A glutamate on one of the target's strands meets both a tyrosine and a serine from the binder's CDR2 loop. The target is an ABM domain-containing protein from Alphaproteobacteria, and the binder is a nanobody. All structures and binding outcomes here are computational predictions, and none has been measured.

Target: MQQDAVIEWAPFRTKPGVTAEAVIAAADEVQKDFLAHQPGFVSRELLRGGDGEWTDLVVWESRAAVDAAMQKVADDPVCGRYFSLMDMGEHRTAAYSCLGG

Starting nanobody: QVQLQESGGGLVQPGGSLRLSCAASGRIFNIISASWFRQAPGKEREFVATAYWLSGSTFYADSVQGRFTVSRDNAKNTVYLQMNSLKPEDTAVYYCAIAQLLTPFKARLYWGQGTQVTVSS

Numbering is sequential along each chain, with no antibody scheme. The glutamate is target E45. Elsewhere, the binder's CDR3 pairs backbone to backbone with target Q3, A5 and I7. Every mutation is in the binder, and each mutant is made from the best design so far.

## A107K

A107 pairs with the backbone of target A5 and rests against I7. The A107K mutant's predicted engagement with the target fades sharply.

No reliable bound structure emerges. A long, charged lysine may fit poorly where a methyl group meets a hydrophobic surface. The starting design stays.

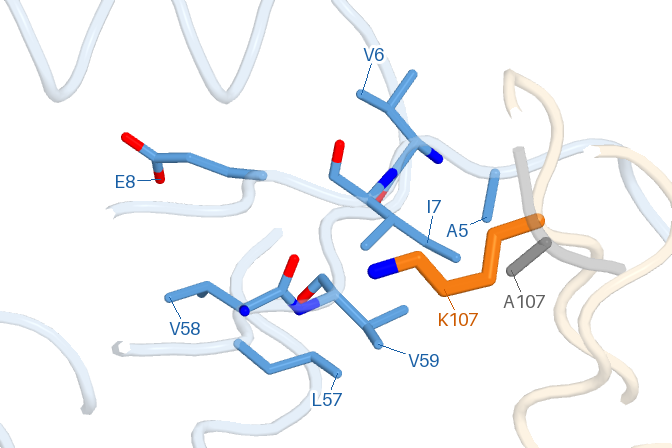
A107K overlaid on the earlier pose, with the old side chain gray, the new one orange and target residues, including A5, I7 and V59, blue. In every panel, a dashed line is a polar contact in that particular model; only those that persist from model to model count as bonds in the text.

## F59D+P104I

F59 lies against target D28, Q31 and K32, while the backbone of P104 hydrogen-bonds to target W9. From what the model says, the pair likely diminishes binding greatly.

The mutant cannot be placed with confidence, so contacts offer no explanation and neither mutation can be singled out. The pair is dropped.

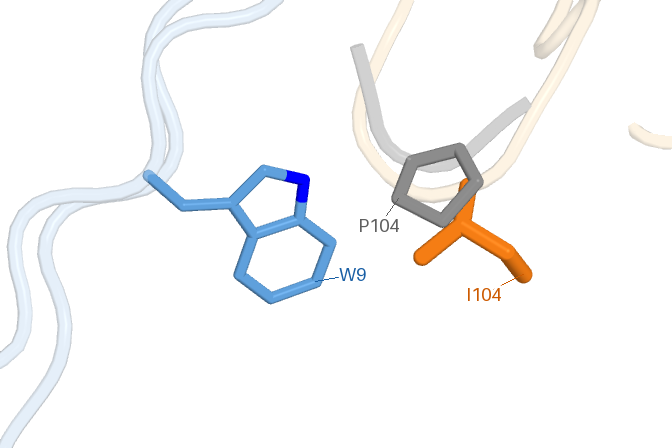
P104I overlaid on the earlier pose, beside target W9.

## F59D+F105G

F59 touches target D28, Q31 and K32, and F105 pairs with the backbone of target I7. Against the target, this form is predicted to perform better than the starting design.

G105 keeps the backbone bond, which therefore needs no side chain. D59 sits near the like charge of target D28, so the contacts do not explain the gain. Both mutations are carried forward.

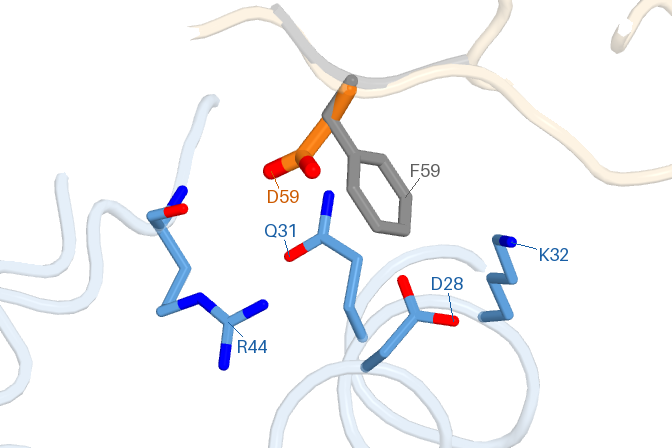
F59D among target D28, Q31, K32 and R44.

## L54G+S55G

L54 leans on target L47, and S55 hydrogen-bonds to target E45 through both backbone and side chain. The mutant's modelled engagement likely remains steady.

Both glycines only graze target E45. The lost contacts may contribute little, or added flexibility may offset their loss. The glycines are not kept.

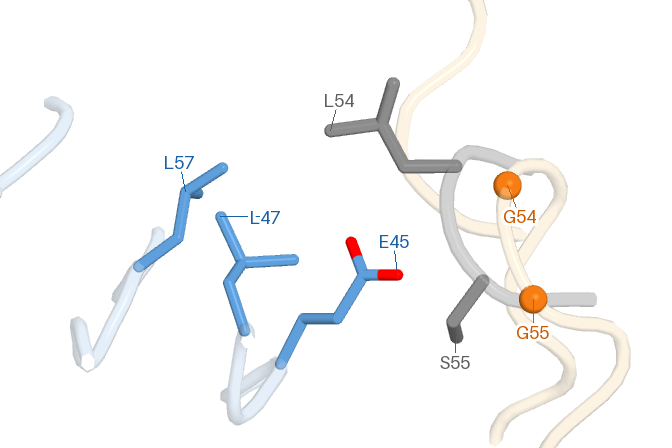
L54G+S55G near target E45, L47 and L57.

## Y52E+G105M

Y52 covers target S43, R44 and E45 and hydrogen-bonds to the R44 backbone, while G105 pairs with target I7. According to the model, these mutations likely weaken binding severely.

There is no dependable pose to inspect. E52 might be repelled by target E45, but the methionine could equally be responsible. Neither is retained.

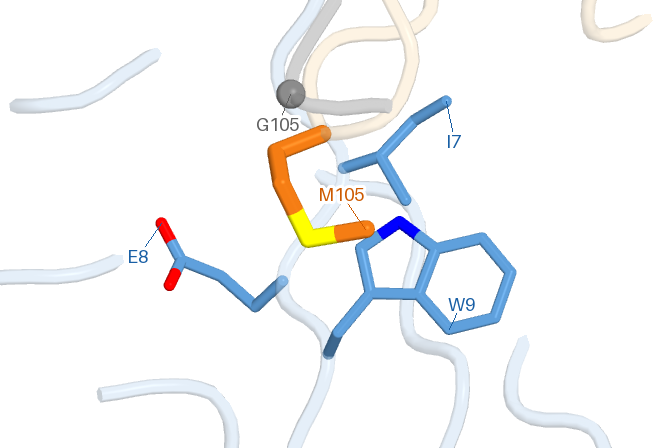
G105M overlaid on the earlier pose, near target I7, E8 and W9.

## G105M

Here G105, the backbone partner of target I7, changes alone. The G105M form is predicted to perform far worse than the best design so far.

Again no pose is trustworthy, so methionine suffices for a large loss and the effect of Y52E remains unknown. Glycine may allow a loop shape that this design favors, though bulk alone is an incomplete explanation, since the starting design accommodates phenylalanine. G105 stays.

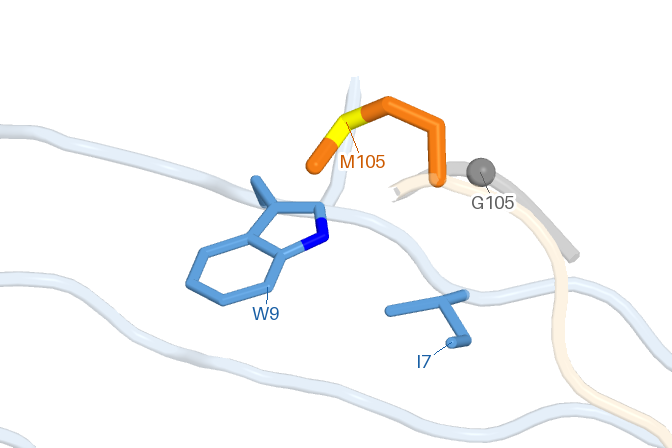
G105M overlaid on the earlier pose, beside target I7 and W9.

## R108K+L109P

R108 touches target Q2. L109 pairs with the backbone of target Q3 and nestles against Q3 and V42. This mutant's computed engagement falls steeply.

Its placement is uncertain. Proline lacks the amide hydrogen used in strand pairing and may disrupt this stretch, although its effect is not isolated. Both mutations are discarded.

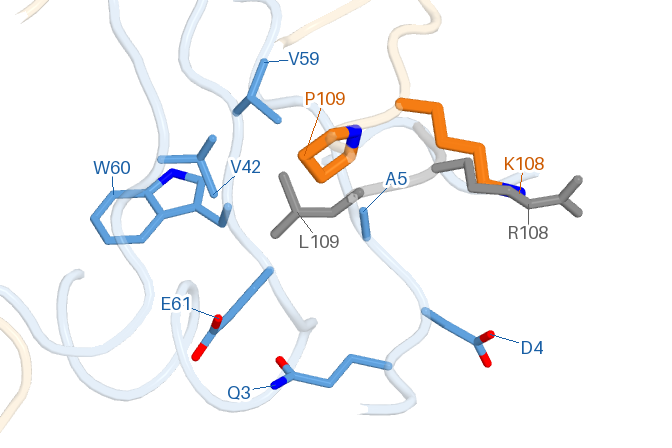
R108K+L109P near target Q3, D4 and V42.

## R108H+L109T

R108, beside target Q2, becomes histidine, and L109, against target Q3 and V42, becomes threonine. The model suggests that binding is greatly diminished.

No convincing complex forms. Threonine retains its amide hydrogen, so the side chains probably matter too: leucine's hydrophobic reach, arginine's length and charge, or both. R108 and L109 remain.

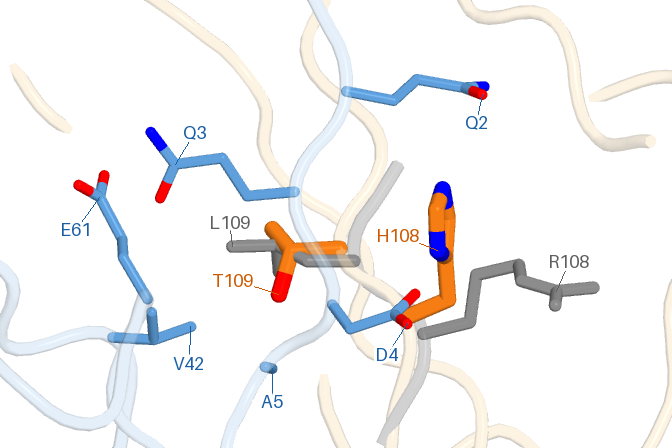
R108H+L109T near target Q2, Q3, D4 and V42.

## S55K+Y110G

S55 hydrogen-bonds to target E45, and Y110 rests on target Q2. This form is expected to perform worse than the best design so far.

K55 still touches target E45 but bonds to the L46 backbone instead, and binder L54 leaves target L47. G110 makes little contact, while binder V2 now meets target Q2. The new contacts apparently fail to repay those lost, and the mutant is set aside.

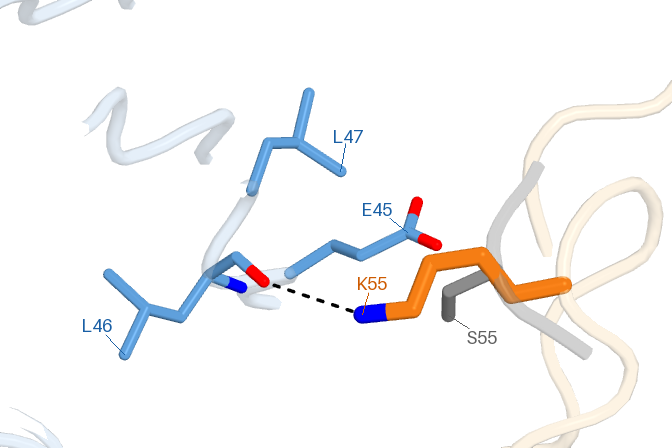
S55K beside target E45, L46 and L47.

## Y52N

Y52 spans target S43, R44 and E45, with a hydrogen bond to the R44 backbone. The Y52N mutant's predicted engagement intensifies.

N52 preserves that bond and the contact with target E45. Binder T50 now reaches target S43, and the backbone of binder L54 bonds to target E45. The smaller polar side chain probably lets CDR2 settle closer to the strand. Y52N is carried forward.

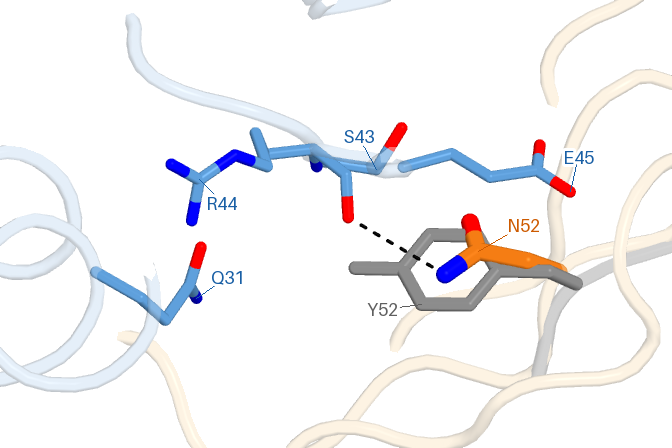
Y52N with target Q31, S43, R44 and E45.

## N52S+R108S

N52 bonds to the backbone of target R44. In this design, R108 touches target Q2 and forms a salt bridge with D4. From what the model says, the two serines likely diminish binding greatly.

S52 still touches target E45 but loses the hydrogen bond, and S108 loses the salt bridge. Serine seems too short for either role and lacks arginine's charge, though each mutation's share is unknown. Neither is kept.

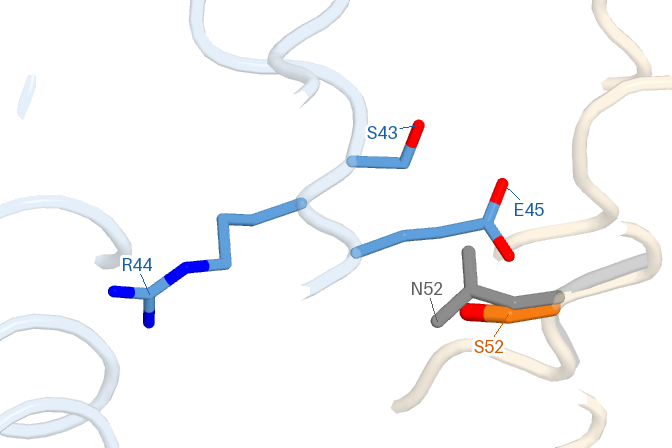
N52S beside target S43, R44 and E45.

## W53Y+P104I

W53 only brushes target E45, and the P104 backbone hydrogen-bonds to target W9. Against the target, this form is predicted to outperform the best design so far.

Y53 remains peripheral, while I104 trades the hydrogen bond for packing against target W9. Hydrophobic contact with the indole ring plausibly helps, but the credit cannot be divided. Both mutations are carried forward. Notice that F59D and P104I, unfavorable as a pair in the starting design, now coexist, which suggests that their surroundings matter.

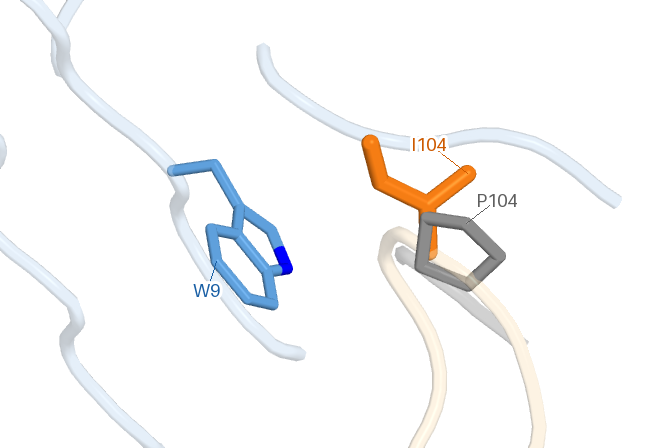
P104I beside target W9.

## A99I+L109Q

A99 sits against target V59, and L109 against target Q3 and V42. The mutant's modelled engagement fades markedly.

No reliable pose results. Isoleucine may crowd target V59, and polar glutamine may suit target V42 poorly. The pair is dropped.

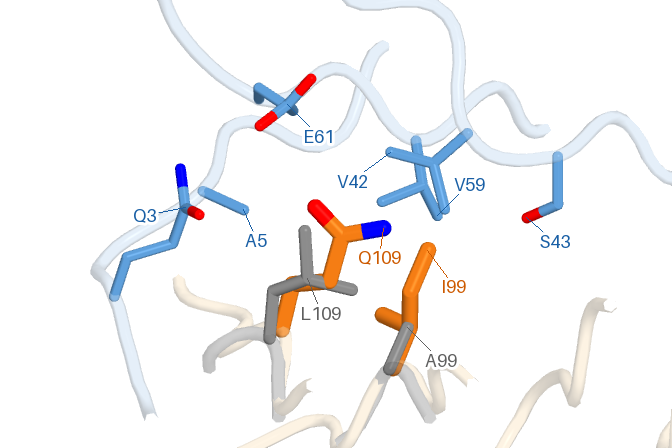
A99I+L109Q overlaid on the earlier pose, near target Q3, V42 and V59.

## L109W+Y110M

L109 contacts target Q3 and V42, and Y110 contacts target Q2. The model indicates that these mutations likely reduce binding severely.

The bound arrangement is unresolved. Tryptophan may be too bulky for leucine's place, although losing the tyrosine could also contribute. Both original residues stay.

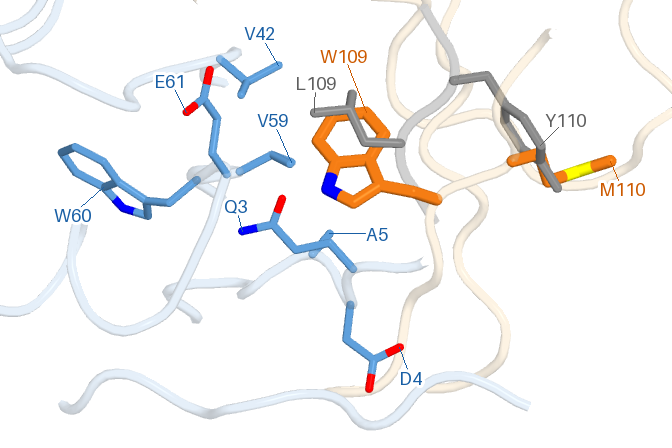
L109W+Y110M near target Q3, V42 and V59.

## S33P+T50G

S33 hydrogen-bonds to target S43, which T50 also touches. This form is predicted to perform far worse than the best design so far.

P33 meets target S43 without the hydrogen bond, G50 has no lasting contact, and binder I32 loses target V59. Removing the hydroxyl partner and nearby packing probably loosens this patch. Neither mutation is retained.

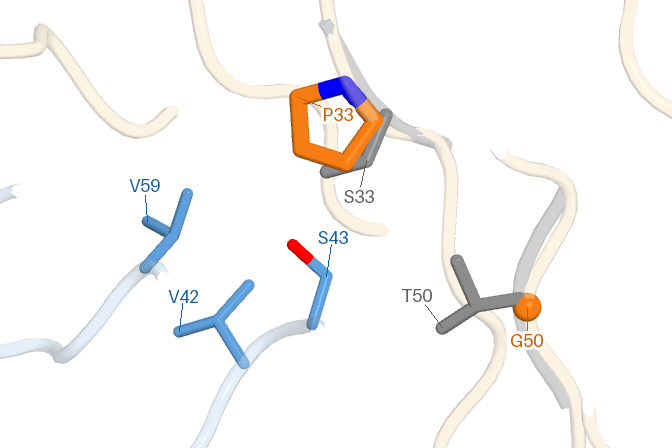
S33P+T50G with target V42, S43 and V59.

## L54H+S57K

L54 lies against target E45 and L47 and bonds to E45 through its backbone, while S57 scarcely reaches E45. The mutant's engagement is expected to fade.

K57 gains a salt bridge with target D28, but H54 makes almost no contact, and binder Q65 loses its hydrogen bond to target K32. Since L54G+S55G is tolerated, losing leucine's packing seems an insufficient explanation, and either new side chain may shift the loop. The pair is not kept.

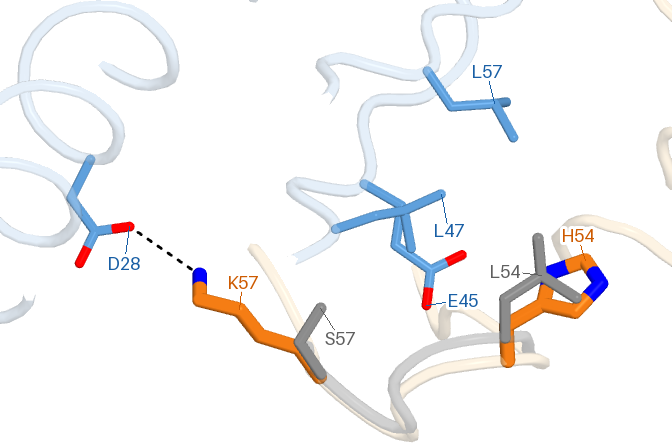
L54H+S57K near target D28, E45 and L47.

## The resulting design

The overall best design is Y52N+W53Y+F59D+P104I+F105G. It has a confidently modelled interface and is predicted to bind far better than the starting nanobody.

Final sequence: QVQLQESGGGLVQPGGSLRLSCAASGRIFNIISASWFRQAPGKEREFVATANYLSGSTDYADSVQGRFTVSRDNAKNTVYLQMNSLKPEDTAVYYCAIAQLLTIGKARLYWGQGTQVTVSS

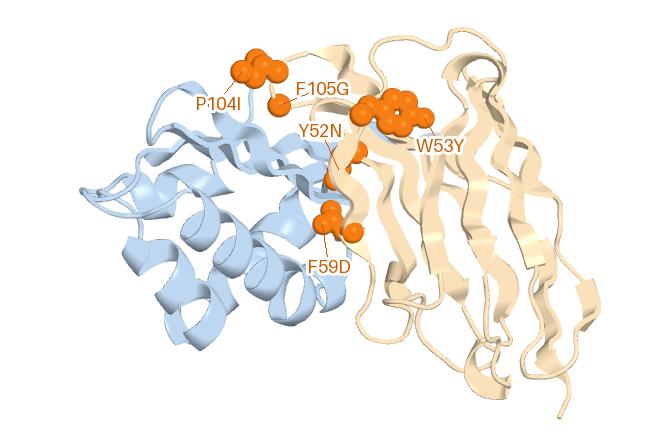
The final complex, with the target pale blue, the binder pale orange and the mutated side chains as orange spheres.

The predictions favor a binder whose positions 105, 107 and 109 pair with the backbone of target I7, A5 and Q3. They prefer glycine at 105, small alanines at 99 and 107, leucine at 109 against target V42, arginine at 108 near target D4, and tyrosine at 110 on target Q2. In the final setting, hydrophobic I104 suits target W9.

Along target S43 to E45, they favor compact hydrogen-bonding side chains, serine at 33 and asparagine at 52, supported by threonine at 50. Only the preferences at 52, 105 and 107 rest on single mutations, so the others are less certain.

The predictions argue against lysine at 107, methionine at 105, and proline, polar or oversized residues at 109. They also discourage changes that give up the hydrogen bonds to target S43 and the R44 backbone.